# Tuning a minibinder against 8-oxo-dGTP diphosphatase

The target was 8-oxo-dGTP diphosphatase from a Gammaproteobacteria bacterium.

Target sequence: MQVVAGILQDADARYLITDRANAKSMQDFWEFPGGKLMQGESTADALSRELNEELGIRITAFEHFFSLEHDYPDIRVAIEFFLVGEWQGKPSGVEGQSLQWVSVDDLGESKLLPADQPLVEALRRR

Starting binder sequence: SNDGRRYYVTHEGETFEATAEEYREFRAIMQTIKRAREAGDRELADAAEKELMALIAMLKEKKARQ

Every structure and binding outcome here was computed rather than measured.

## Design 1

The binder received valine in place of Tyr8 and serine in place of Thr10, which was predicted to impair binding. Both positions kept their backbone hydrogen bonds to the target's Phe62 and Thr60. However, valine no longer reached the target's Ala44 and Phe82, while serine lost threonine's packing on Thr60 and hydrogen bond to Ile59. The smaller side chains probably left this surface less well covered.

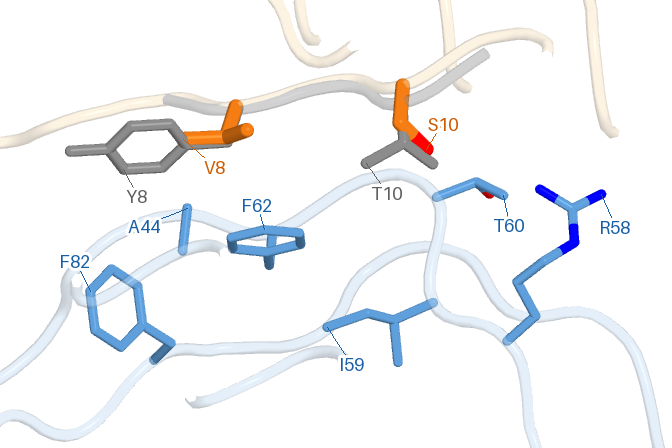
Valine and serine in place of Tyr8 and Thr10 near Thr60, Phe62 and Phe82, with old side chains gray, new ones orange and target residues blue. In every panel, a dashed line is a polar contact in that particular model; some don't hold up in repeat predictions, and the text doesn't count them.

## Design 2

Valine in place of Tyr23 and alanine in place of Phe26 were expected to hurt badly. In the starting binder, these helix rings had together covered the target's Thr60 through Glu63. Without them, no reliable bound arrangement emerged, suggesting that at least one supplied important packing.

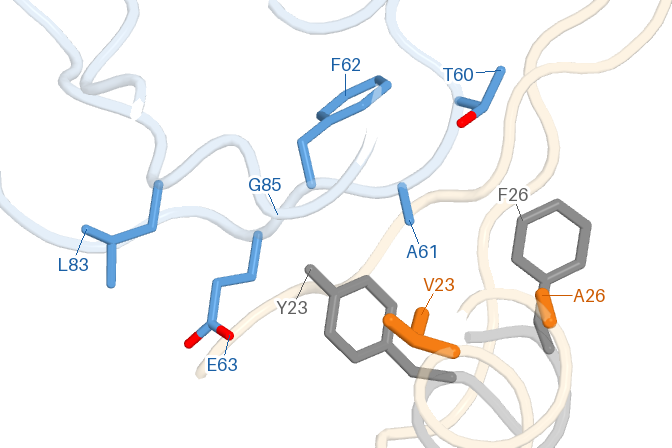
Valine and alanine in place of Tyr23 and Phe26, beside the target's Thr60 through Glu63.

## Design 3

With phenylalanine in place of Tyr8 and isoleucine in place of Thr10, binding was predicted to improve. Phe8 stayed against the target's Phe62, though it lost Ala44 and Phe82. Ile10 gave up the hydrogen bond to Ile59 but rested on both Thr60 and Phe62. Nonpolar contact around that target ring may have outweighed the losses. Both mutations entered the running best.

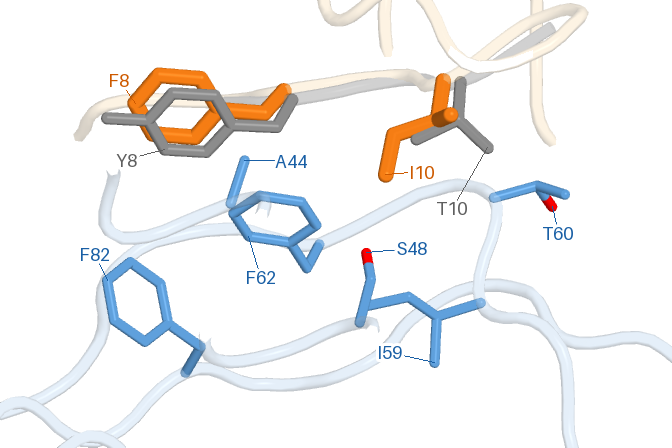
Phenylalanine and isoleucine in place of Tyr8 and Thr10, near the target's Thr60, Phe62 and Phe82.

## Design 4

Isoleucine in place of Arg5 and arginine in place of Gln31 left predicted binding about level with the running best. The binder's loop lost its salt bridge to the target's Glu63, while its helix exchanged a hydrogen bond to Glu86 for a salt bridge. These effects may have cancelled, and neither mutation was kept.

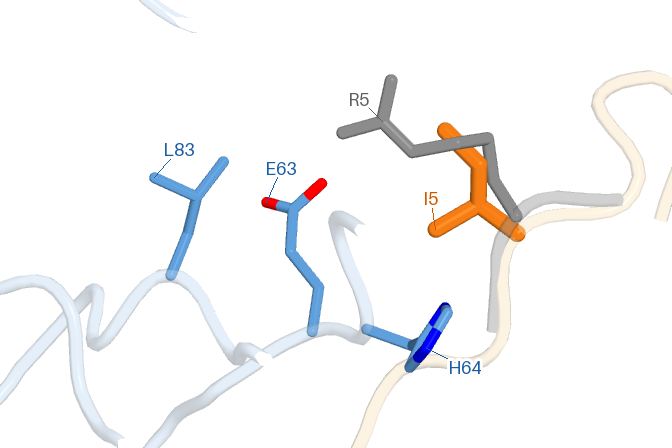
Isoleucine in place of Arg5, near the target's Glu63 and His64.

## Design 5

Tyrosine in place of Phe8, paired with phenylalanine in place of Ile10, was predicted to impair binding sharply. Tyr8 added contact with the target's Phe82, but Phe10 lost isoleucine's contact with Phe62. A rigid ring may fit position 10 poorly, although the mutations were not tested separately.

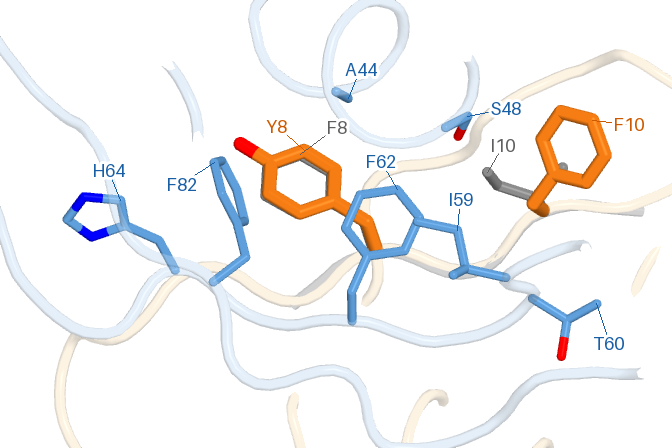
Tyrosine and phenylalanine in place of Phe8 and Ile10, near the target's Thr60, Phe62 and Phe82.

## Design 6

Alanine in place of Phe8 and arginine in place of Val9 made little predicted difference. The binder shifted, and Ala8 only grazed the target. Arg9, where valine had made scant contact, formed a salt bridge to the target's Asp45, hydrogen-bonded to Ser48 and lay against Phe62. This seemingly compensated for the missing ring and lost contacts at Glu63, but the design was not adopted.

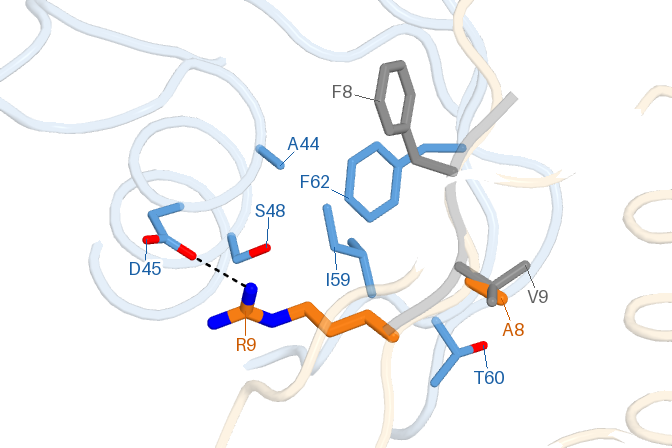
Alanine and arginine in place of Phe8 and Val9, near the target's Asp45, Ser48 and Phe62, with the old binder laid onto the new pose.

## Design 7

Leucine in place of Val9 and phenylalanine in place of Tyr23 were expected to hurt. Leu9 reached the target's Ala61, and Phe23 preserved tyrosine's packing on Ala61 through Glu63. Elsewhere, the binder's Ile10 lost contact with Thr60 and its Gln31 stopped resting on Glu86. The mutated residues' own contacts did not explain the decline.

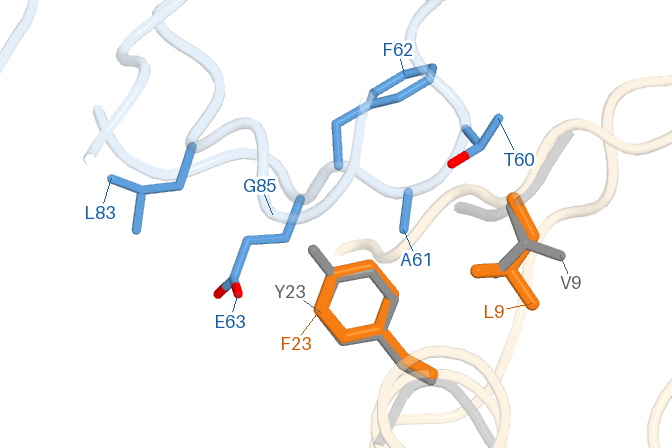
Leucine and phenylalanine in place of Val9 and Tyr23, beside the target's Ala61, Phe62 and Glu63.

## Design 8

Arginine in place of Tyr7 and arginine in place of Gln31 were predicted to improve binding. Arg7 lay against the target's Glu63 as tyrosine had, but its positive charge added a salt bridge, while Arg31 paired with Glu86. The binder's Phe8 also regained Ala44, and its Tyr23 hydrogen-bonded to the backbone of Phe62. Matching both acidic side chains plausibly helped, and this became the running best.

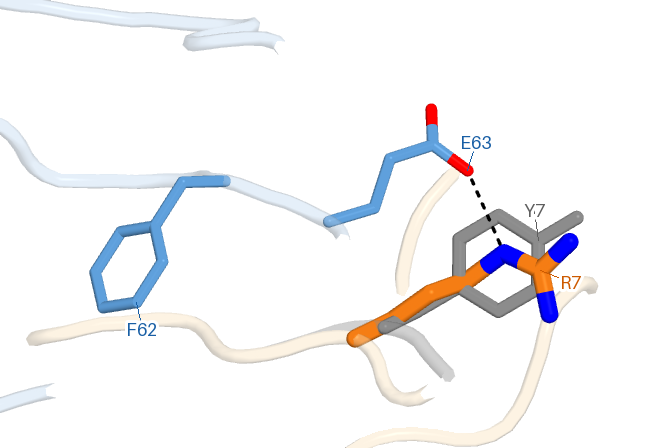
Arginine in place of Tyr7, beside the target's Phe62 and Glu63.

## Design 9

Tyrosine in place of Arg7 and glutamine in place of Phe26 were expected to hurt considerably. Tyr7 still touched the target's Glu63 but could not form the salt bridge. Gln26 traded packing on Thr60 and Ala61 for hydrogen bonding to Thr60. The new polar contacts apparently could not offset losing the charge and the ring together.

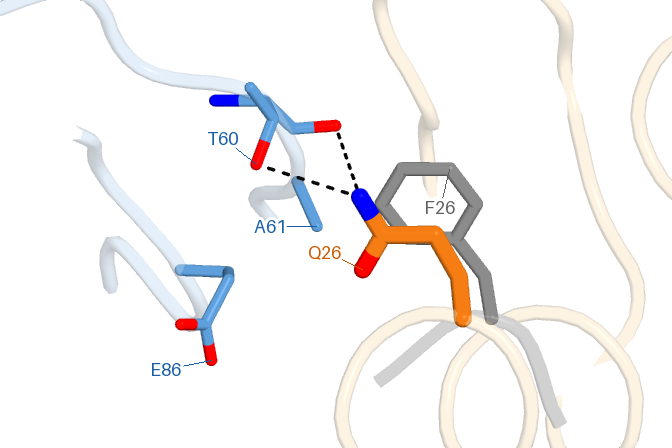
Glutamine in place of Phe26, near the target's Thr60, Ala61 and Glu86.

## Design 10

Aspartate in place of Arg7 and leucine in place of Phe8 were predicted to impair binding severely. The complex could not be modelled with confidence. Aspartate probably repelled the target's Glu63, which arginine had attracted, and leucine may have been a poor substitute for a ring that had spanned Ala44, Phe62 and Phe82.

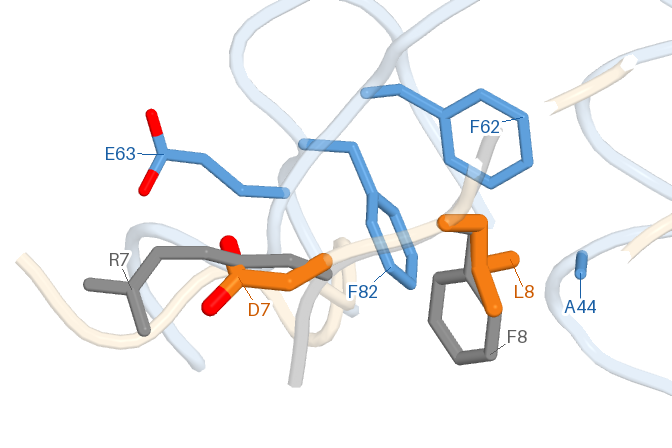
Aspartate and leucine in place of Arg7 and Phe8, laid onto the earlier pose near the target's Phe62, Glu63 and Phe82.

## Design 11

Predicted binding held steady with lysine in place of Arg7 and valine in place of Ile10. Lysine preserved the salt bridge to the target's Glu63, and valine still touched Thr60 and Phe62, though not Ile59. Retaining the positive charge and the branched nonpolar shape seemed sufficient. The running best stayed unchanged.

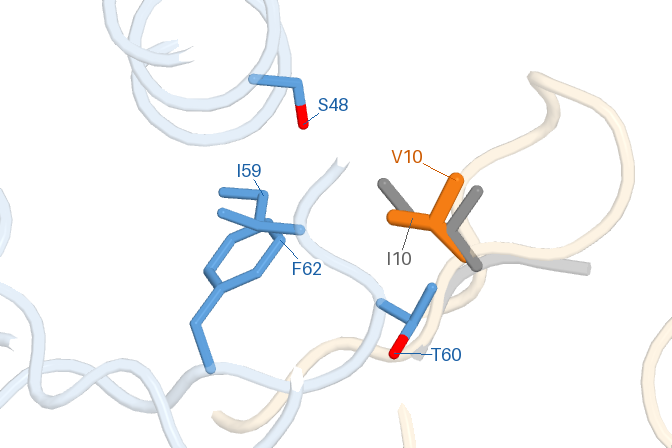
Valine in place of Ile10, near the target's Ile59, Thr60 and Phe62.

## Design 12

Lysine in place of Arg6 and isoleucine in place of Phe26 had no clear predicted effect and were not kept. Lys6 retained the backbone hydrogen bond to the target's His64. Ile26 made no lasting target contact, but the binder's Met30 moved against Thr60, perhaps covering for the missing ring.

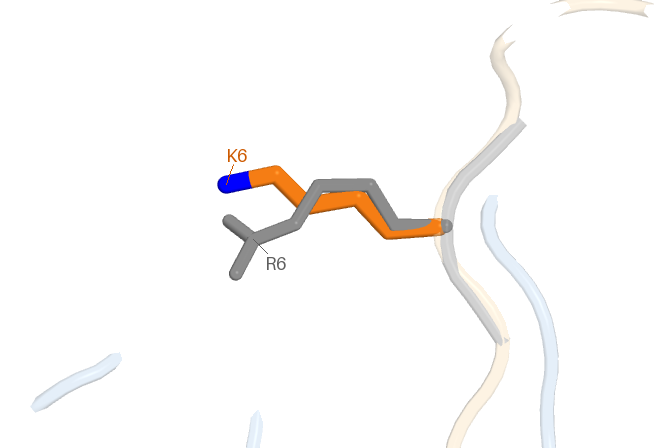
Lysine in place of Arg6, with no target residue close enough to be drawn.

## Design 13

Glutamine in place of Arg6 and lysine in place of Arg7 were expected neither to help nor to hurt much. Gln6 held the target's His64 through its backbone, which needs no particular side chain, and Lys7 again paired with Glu63. The running best stood.

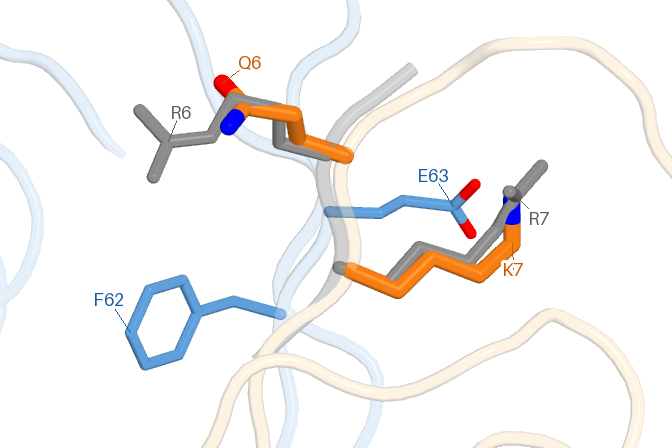
Glutamine and lysine in place of Arg6 and Arg7, near the target's Phe62 and Glu63.

## Design 14

Isoleucine in place of Arg5 and alanine in place of Met30 were expected to help. Ile5, like the arginine by this stage, only brushed the target, and Ala30 touched the target's Glu86 as methionine had. The binder's Ile10 even lost packing on Ile59 and Thr60, so the contacts offered no explanation for the gain. Both mutations joined the running best.

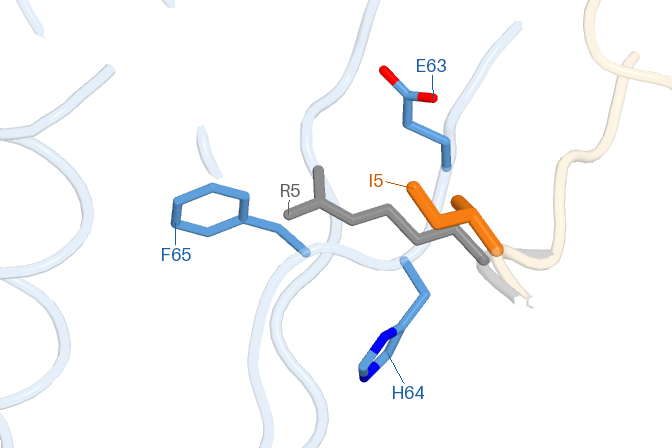
Isoleucine in place of Arg5, near the target's Glu63, His64 and Phe65.

## Design 15

Tyrosine in place of Arg7, this time with asparagine in place of Ile10, was predicted to impair binding. The salt bridge to the target's Glu63 disappeared, and polar Asn10 rested on Thr60 instead of Phe62. The binder's Tyr23 also lost its hydrogen bond to Phe62. Either mutation could have contributed.

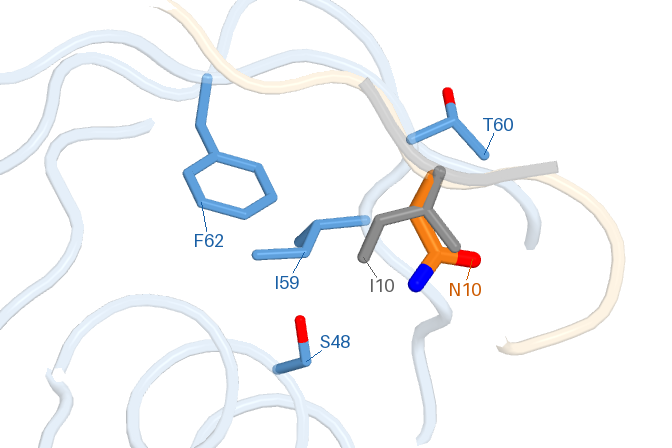
Asparagine in place of Ile10, near the target's Thr60 and Phe62.

## Design 16

Glutamate in place of Arg6 and threonine in place of Val9 were expected to hurt greatly. No dependable binding pose was found. Arg6 had bonded to the target only through its backbone and Val9 had hardly touched it, so lost contacts explained little. Glutamate may have been unwelcome near an acidic target surface.

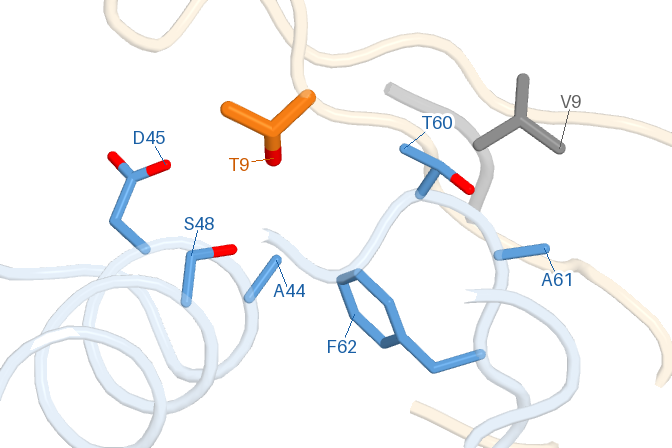
Threonine in place of Val9, laid onto the earlier pose near the target's Thr60, Ala61 and Phe62.

## Design 17

Asparagine in place of Arg7 and methionine in place of Ala30 were predicted to impair binding markedly. Short, neutral Asn7 scarcely reached the target's Glu63, and the binder's Tyr23 lost its hydrogen bond to Phe62. Met30 touched Glu86 as alanine had. The missing salt bridge was a likely cause, though the mutations also undid part of design 14.

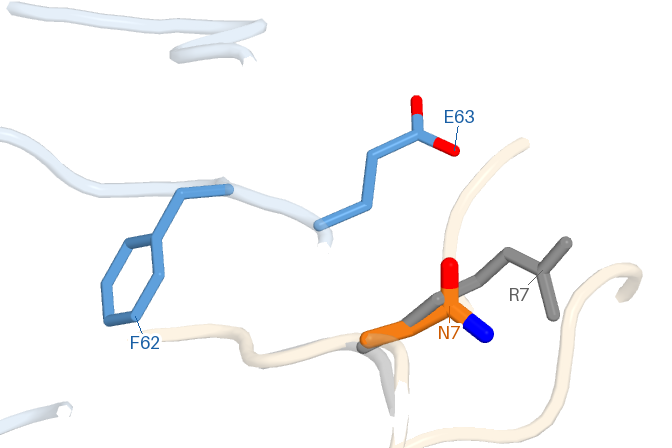
Asparagine in place of Arg7, near the target's Phe62 and Glu63.

## What this target wants

Design 14 was the overall best, with a confidently modelled interface and far better predicted binding than the start. It carried Ile5, Arg7, Phe8, Ile10, Ala30 and Arg31.

Final binder sequence: SNDGIRRFVIHEGETFEATAEEYREFRAIARTIKRAREAGDRELADAAEKELMALIAMLKEKKARQ

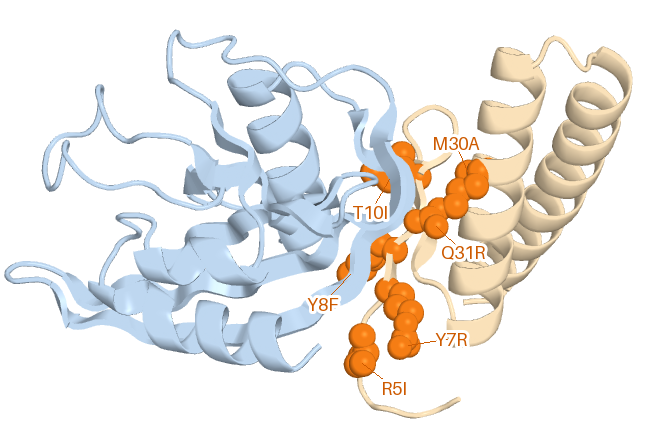
The final complex, with the target pale blue, the binder pale orange and side chains that differ from the start as orange spheres.

The predictions favored a binder whose positions 6, 8 and 10 formed backbone hydrogen bonds with the target's His64, Phe62 and Thr60. Position 8 suited phenylalanine, spanning the target's Ala44, Phe62 and Phe82, and position 10 suited isoleucine or valine against Phe62. On the binder's helix, Tyr23 and Phe26 covered the target's Thr60 through Glu63, although isoleucine was tolerated at 26 with Met30 present.

They also favored positive charge facing the target's glutamates: arginine or lysine at binder position 7 for Glu63, and Arg27 and Arg31 for Glu86. Isoleucine at 5 and alanine at 30 were expected to help as a pair, for unclear reasons.

The predictions argued against acidic residues at binder positions 6 and 7, neutral ones at 7, serine, asparagine or phenylalanine at 10, and shrinking both helix rings together. Because mutations always came in pairs, these warnings remain inferences about any single residue.